The target is a winged helix family transcriptional regulator from Helicobacter pylori.

Target sequence: MNVKGKKEILAPKTAQLLEYFLEHKGQIISSQALENNLWEQAIDDSTLRTYIKVLRKLLGKDCIETHKGVGYRFNPL

Starting nanobody, numbered sequentially along the chain: QVQLQESGGGLVQPGGSLRLSCAASGLTSGEYIMSWYRQAPGKERELVATTEDKDWTLQYADSVKGRFTISRDNAKNTVSLQMNSLKPEDTAVYYCNLITKDDGGVLLYWGQGTQVTVSS

Predicted starting complex, target first:
Amino acid sequence: MNVKGKKEILAPKTAQLLEYFLEHKGQIISSQALENNLWEQAIDDSTLRTYIKVLRKLLGKDCIETHKGVGYRFNPL
Amino acid sequence: QVQLQESGGGLVQPGGSLRLSCAASGLTSGEYIMSWYRQAPGKERELVATTEDKDWTLQYADSVKGRFTISRDNAKNTVSLQMNSLKPEDTAVYYCNLITKDDGGVLLYWGQGTQVTVSS
């Protein structure tokens, strides 16, 4: 019996964040832009950092660069 | 539904070679990222090599550069990892990973893993 691959179930906001990064691969995206484009209400930067941490755990720590005081860049490896 | 079929793992002596293969079926988009990850016992899963749906984007973890080569056959939606000059520290379960999109958004899939053991 062949065993099939496993789909990873992503929380909705995690999936939205990944999608946004995929649409903007290689670009430094400000924290403010990420927050404004993905949340309808103001959030703390700590909330964004939590989702960044989830993505790093899923995809590897180096897939998302932190640009301190500026934002993040999605660049797998 | 996307399905991943991995093959090619096994036992090999230090200095030897193995070739892993991962075929994706059920894709509804021509745009996707396929990668190889590995996980040794007691360690976190780490990215080994990645490619995109275009041949121009090939990236490798520093620990495998010069020894591993990722390649892609777009006609078969298959990614291969040629692993040369294998070392005991390459021993791990190797996982194929696929990121793609459909009408409902981003989807992420993992293969079951294939064991690679480098031992004398």

All structures and binding effects described here are computed predictions, and none has been measured.

The first variant combines I33M, V106I and L107V and is far superior to the starting design by the score. In CDR1, Ile33 only grazes target Leu22, whereas the longer Met33 lies against target Phe74 and Pro76. In CDR3, Ile106 keeps the contacts with target Leu18 and Glu19, and Val107 settles against target Lys7, which Leu107 scarcely reached. Binder Leu108 gains contacts with target Leu10 and Leu58, while binder Gln59 loses a hydrogen bond to the backbone of target Leu77. Wider nonpolar contact probably explains the gain, though no single mutation can be credited. All three are carried forward.

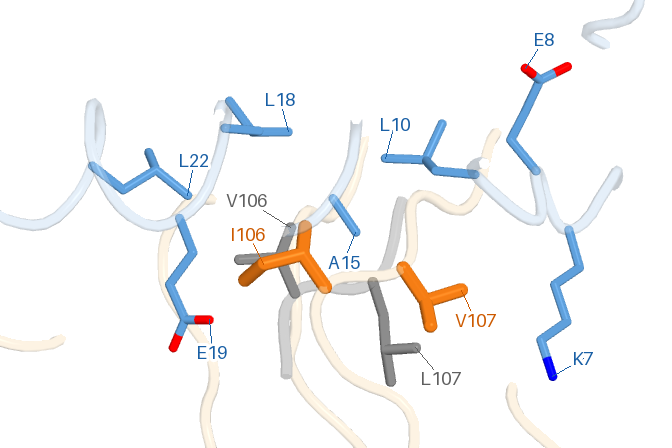
V106I and L107V near target Lys7, Leu18 and Glu19, with old side chains in gray, new ones in orange and target residues in blue. Throughout, dashed lines are the polar contacts of just the one model drawn; the description keeps to bonds found in a majority of the models.

With K54H, I106L and L108T, the variant is far inferior to the best design so far. No reliable binding mode is predicted. Binder Lys54 had no stable contact to lose, but Ile106 covered target Leu18 and Glu19, and Leu108 paired its backbone with target Glu8 while touching Leu10 and Leu58. A small, polar threonine may suit that leucine patch poorly.

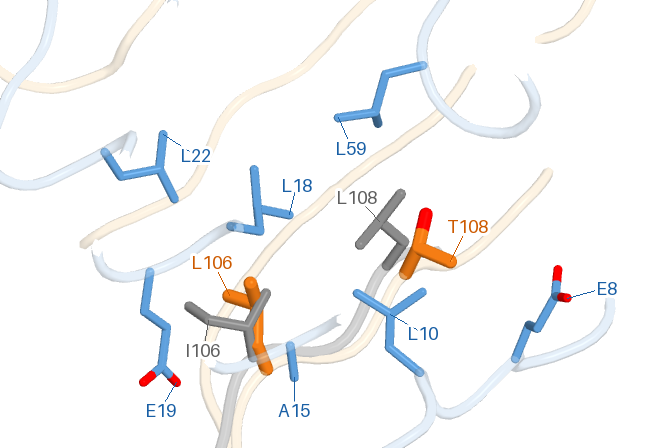
L108T and I106L beside target Glu8, Leu10, Leu18 and Glu19.

Y32G alone is inferior by the score. Binder Tyr32 rests on target Leu22 and hydrogen bonds to Glu23, and glycine does neither. A new contact between binder Thr50 and target Pro76 apparently cannot make up for leaving this part of the helix uncovered.

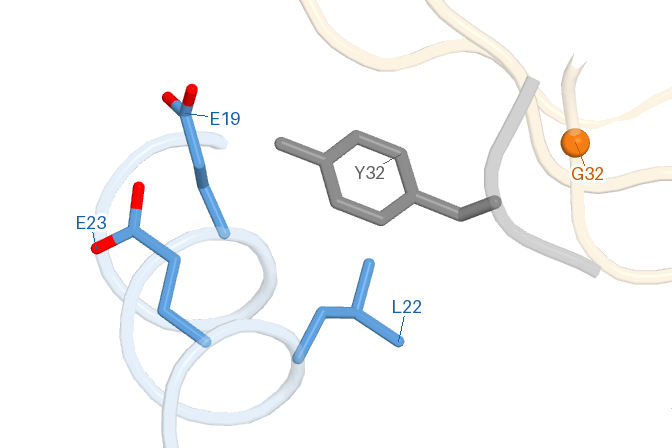
Y32G facing target Glu19, Leu22 and Glu23.

The single mutation L108S gives a far inferior score. The model no longer places the binder with confidence. Serine could in principle make the same backbone hydrogen bond to target Glu8, so the likely cause is the loss of the leucine side chain against target Leu10 and Leu58.

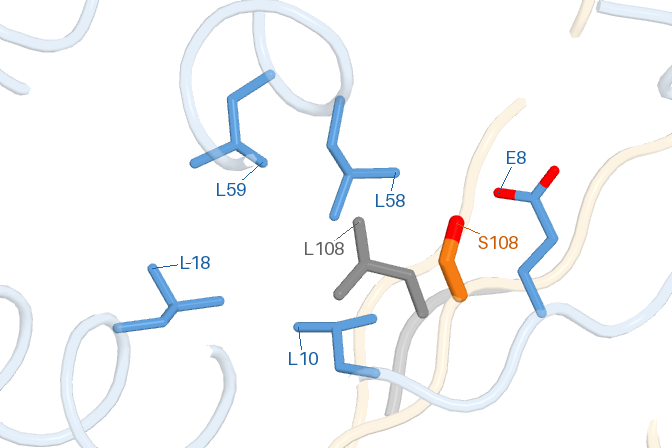
L108S among target Glu8, Leu10, Leu58 and Leu59.

Y32M, V107Q and L108H together are also far inferior. The docking is uncertain, so only the earlier contacts can be described: binder Tyr32 with target Leu22 and Glu23, Val107 with target Lys7, and Leu108 with the target's leucine patch. Placing a polar ring in that patch is one plausible cause.

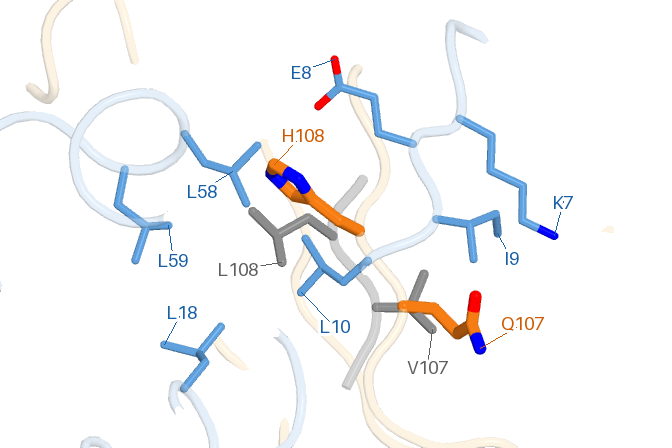
L108H and V107Q near target Lys7, Glu8, Leu10 and Leu58.

By the score, the pair Y32N and M33I is far inferior to the best design so far. Binder Asn32 holds none of the tyrosine's contacts with target Leu22 and Glu23. Ile33 touches target Leu22 but gives up Phe74 and Pro76, which methionine reached. CDR1 thus withdraws from two spots at once, and either loss could contribute.

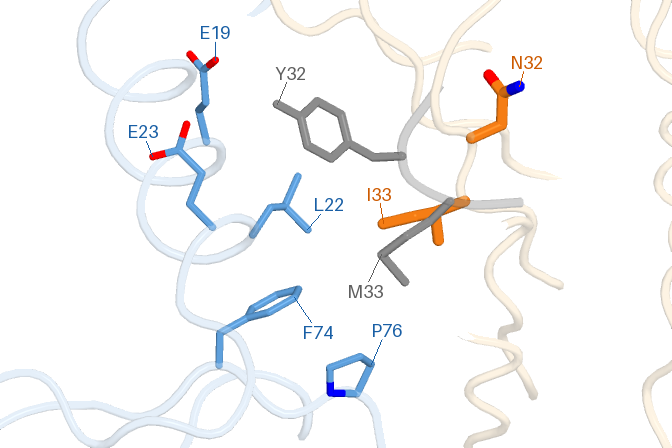
M33I and Y32N with target Leu22, Glu23, Phe74 and Pro76.

A variant carrying K101R, G105E and L108A proves far inferior. It yields no dependable complex. Binder Lys101 had formed a salt bridge with target Glu19, and Gly105 had no lasting contact. Arginine preserves the charge, whereas alanine removes most of the side chain that met target Leu10 and Leu58, making L108A the likeliest suspect given the serine result.

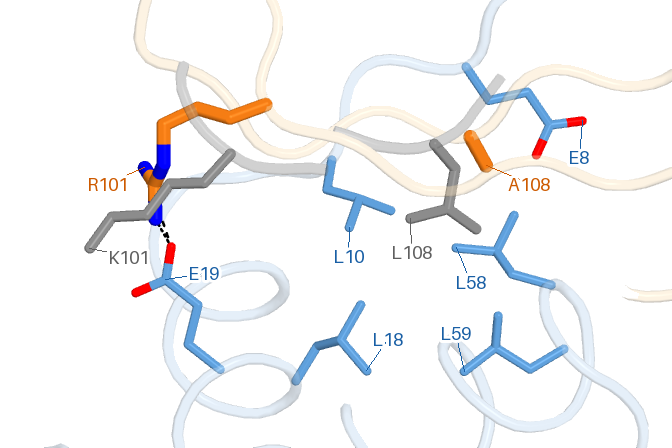
L108A and K101R near target Leu10, Glu19 and Leu58.

Combining E52M with L108F makes the design far inferior by the score. In CDR2, Met52 trades the glutamate's salt bridge with target Lys25 for contact with both Lys25 and Pro76. Binder Phe108 keeps the backbone bond to target Glu8 and touches Leu18 and Leu59 as well as Leu10 and Leu58. These broader contacts do not explain the drop.

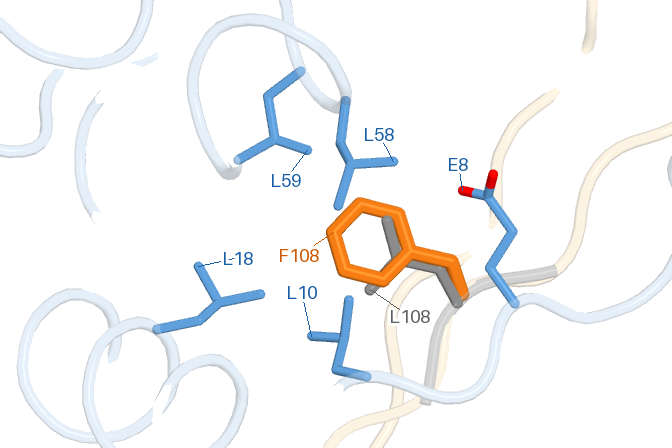
L108F among target Leu10, Leu18, Leu58 and Leu59.

The set Y32F, Q59Y and L108Y is far inferior too. No trustworthy arrangement emerges. Phenylalanine lacks the hydroxyl that binder Tyr32 offered target Glu23, binder Gln59 had rested on target Leu77, and Tyr108 would bring bulk and a polar group to the leucine patch. Their effects cannot be separated.

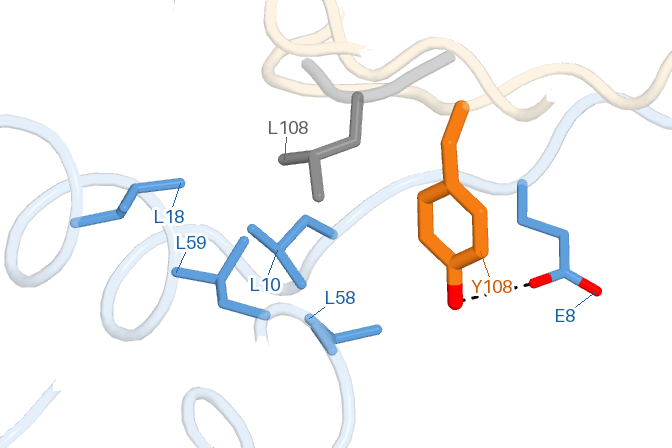
L108Y beside target Glu8, Leu10, Leu18 and Leu58.

D102E, I106V and L108D produce a far inferior variant. Its position on the target is unresolved. Binder Asp102 had only brushed target Lys7, and Val106 shortens a side chain that lay on target Leu18 and Glu19. Asp108 would put a negative charge against target Leu10 and Leu58, which is probably the costliest change.

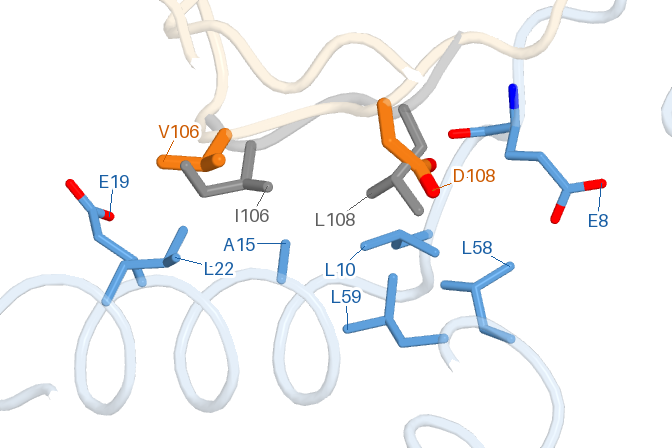
I106V and L108D, with the variant laid onto the earlier design's pose, near target Leu10, Glu19 and Leu58.

The score is far inferior for M33I, K54E and K101R. Again the model finds no convincing complex, although binder Leu108 is intact. The variant removes the methionine that reached target Phe74 and Pro76, reverses a CDR2 charge that had no stable partner, and alters the residue paired with target Glu19. Both returns to Ile33 have fared badly, but neither tests it alone.

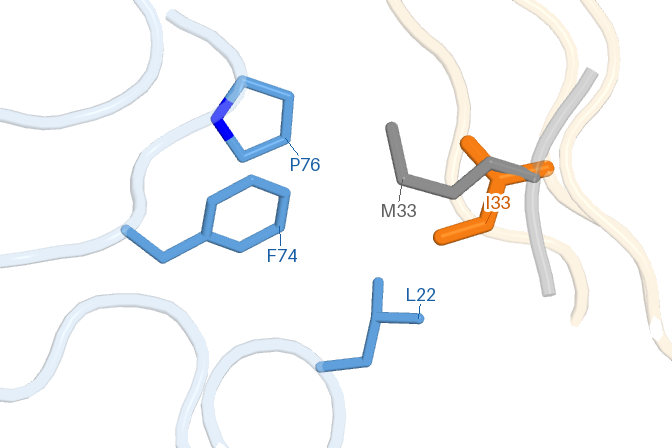
M33I near target Leu22, Phe74 and Pro76.

On its own, Y109A is far inferior to the best design so far. Binder Tyr109 lies along target Lys7, and alanine makes no lasting contact. Neighboring Leu108 also loses target Leu10 and Leu58, suggesting that the tyrosine helps hold this stretch of CDR3 in place.

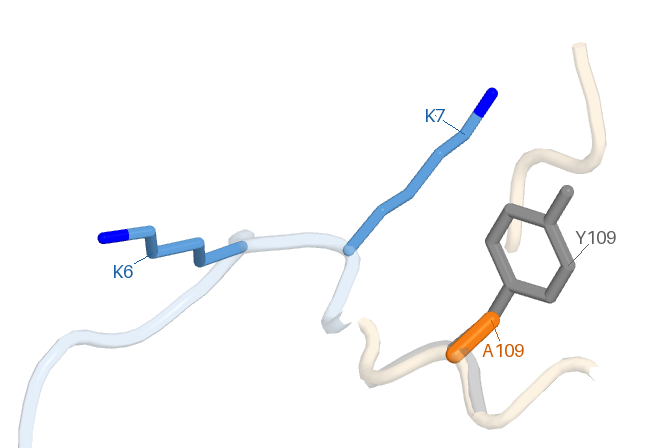
Y109A beside target Lys6 and Lys7.

The single mutation E52F is superior by the score. Binder Glu52 formed a salt bridge with target Lys25, whereas the phenylalanine ring lies against Lys25 and Pro76. The lysine finds other polar partners, a salt bridge with binder Asp55 and a hydrogen bond with Thr57, and binder Gln59 regains its bond to the backbone of target Leu77. The ring seems to add nonpolar contact while its neighbors satisfy the charge. This variant becomes the best design so far.

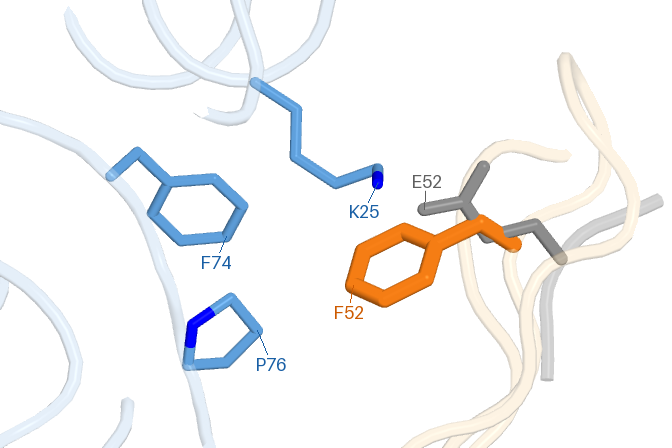
E52F with target Lys25, Phe74 and Pro76.

L108M with Y109P is far inferior to that design. Binder Met108 retains the backbone bond and leucine contacts and adds target Leu59, but Pro109 only skims target Lys6 and Lys7. Some contacts appear, including a backbone bond from binder Ile106 to target Leu10, while hydrogen bonds from binder Tyr32 to target Glu23 and from Trp110 to target Glu8 vanish. Losing the tyrosine at 109 may matter, as it did with alanine, and proline is also poorly suited to an extended strand.

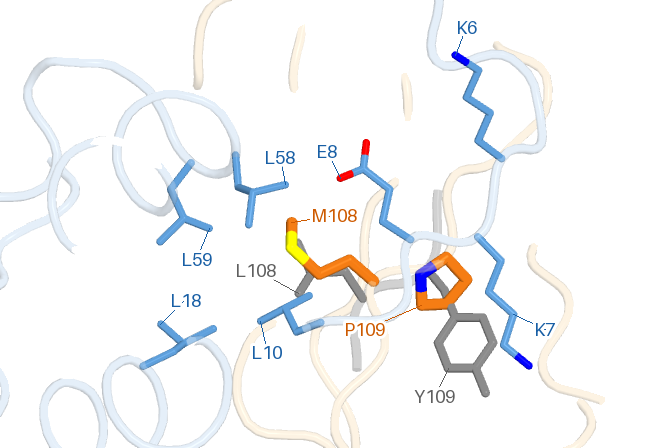
L108M and Y109P along target Lys6, Lys7, Glu8 and Leu10.

Y32W, K101P and I106P leave the score about level with the best design so far. Binder Trp32 still covers target Leu22 and Glu23, without the tyrosine's hydrogen bonds. Pro101 gives up the salt bridge to target Glu19, while Pro106 keeps target Ala15, Leu18 and Glu19 and adds Leu22. Salt bridges from binder Lys54 to target Glu23 and from Asp102 to target Lys7 also go. Nonpolar coverage of the helix may offset these polar losses. The mutations are not kept.

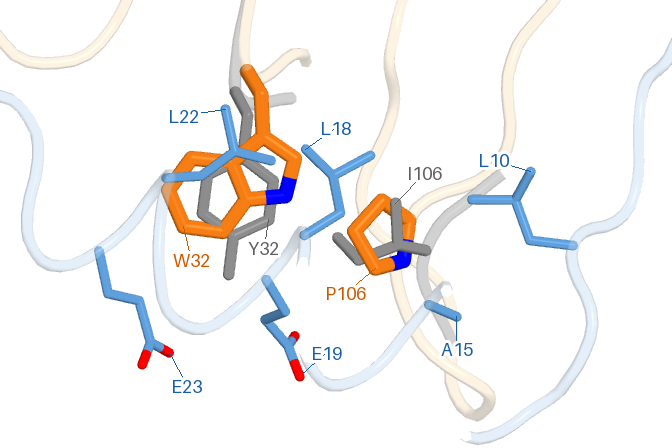
I106P and Y32W along target Ala15, Leu18, Leu22 and Glu23.

Together, F52Y, I99W and I106L give a far inferior result. No binding mode is predicted with confidence. Binder Phe52 had lain on target Lys25 and Pro76, and Ile106 on the target helix. Binder Ile99 sat just within reach of target Leu18, Leu22 and Leu59, where tryptophan may be too large, though it is not tested alone.

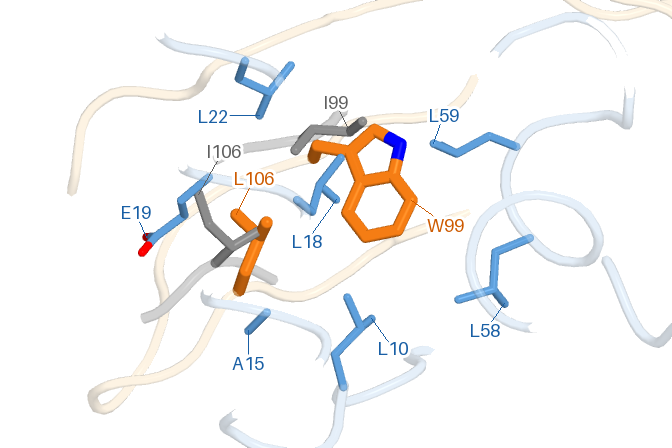
I106L and I99W near target Leu18, Glu19, Leu22 and Leu59.

Y32L paired with K101R is superior by the score. Binder Leu32 keeps contact with target Leu22 but drops the hydrogen bonds to Glu19 and Glu23, while Arg101 maintains the salt bridge to Glu19. Binder Phe52 now reaches target Leu22, Ile99 meets Leu18, and framework Tyr95 touches target Lys4. Losses include the contact of binder Ile106 with target Leu18 and the salt bridge from Asp102 to target Lys7. The tyrosine's hydrogen bonds appear dispensable when Leu22 stays covered, but neither mutation is isolated. Both are carried forward.

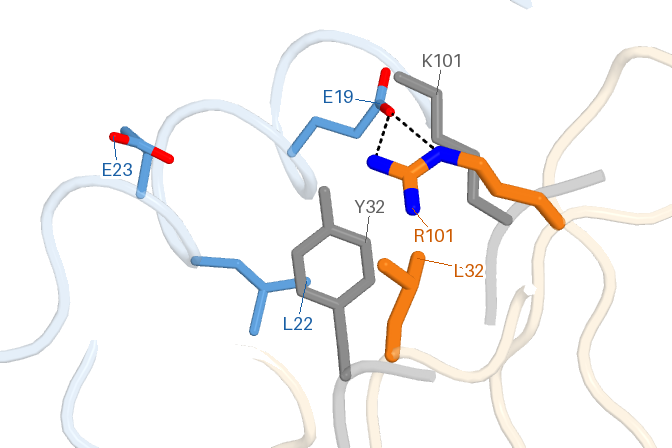
Y32L and K101R facing target Glu19, Leu22 and Glu23.

With F52I and I99V, the variant is inferior to the best design so far. Binder Ile52 keeps target Lys25 and Pro76 but misses Leu22 and Phe74, which the ring reached, and Val99 nearly loses target Leu18. Binder Gln59 gains contacts with target Asn75 and Pro76, while the links from binder Lys54 to target Glu23 and from Thr57 to target Lys25 break. The smaller side chains probably fill this nonpolar surface less well.

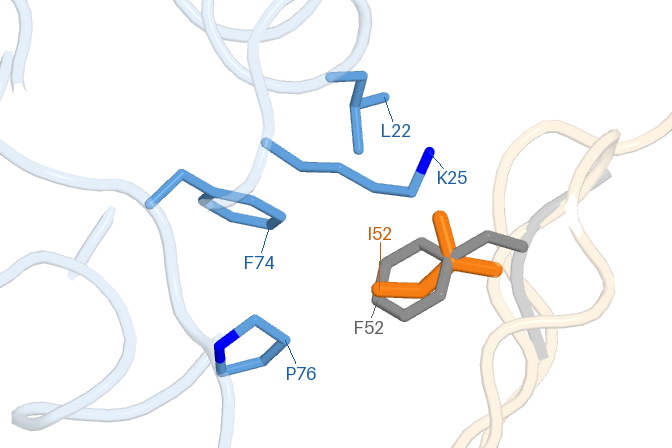
F52I among target Leu22, Lys25, Phe74 and Pro76.

The best design overall carries Y32L, I33M, E52F, K101R, V106I and L107V. It is far superior to the start by the score, and its interface is predicted with confidence.

Final sequence: QVQLQESGGGLVQPGGSLRLSCAASGLTSGELMMSWYRQAPGKERELVATTFDKDWTLQYADSVKGRFTISRDNAKNTVSLQMNSLKPEDTAVYYCNLITRDDGGIVLYWGQGTQVTVSS

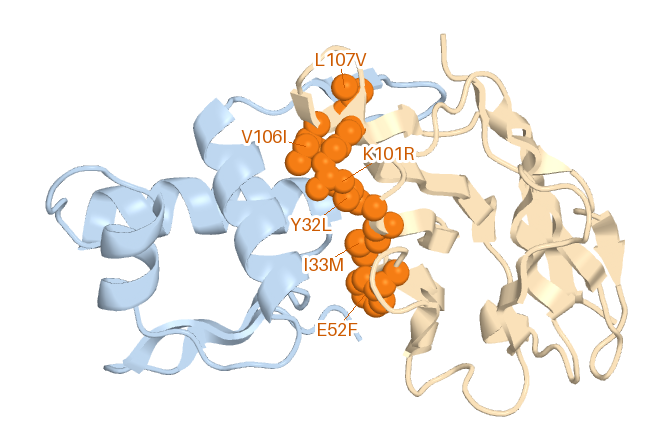
The whole final complex, with the target in pale blue, the binder in pale orange and side chains that differ from the start as orange spheres.

For this target, the predictions favor a binder that runs an extended strand along the N-terminal segment, pairing the backbones of binder Ile106, Leu108, Trp110 and Gly111 with target Leu10, Glu8, Lys6 and Gly5. Leucine is preferred at binder 108, against target Leu10 and Leu58, and tyrosine at 109, along target Lys7. Every variant replacing either is far inferior, although only L108S and Y109A were tested alone.

The predictions also favor nonpolar cover for the target helix and the nearby Phe74 and Pro76, supplied by binder Leu32, Met33, Ile99, Ile106 and an aromatic Phe52. Around these, a positive residue at binder 101 pairs with target Glu19, Lys54 with target Glu23, and Asp55 with target Lys25, while binder Tyr37 and Gln59 bond to the backbone of target Leu59 and Leu77. The changes to avoid are small or polar residues at 108, loss of the ring at 109, and side chains at 32 or 52 that leave target Leu22 less covered.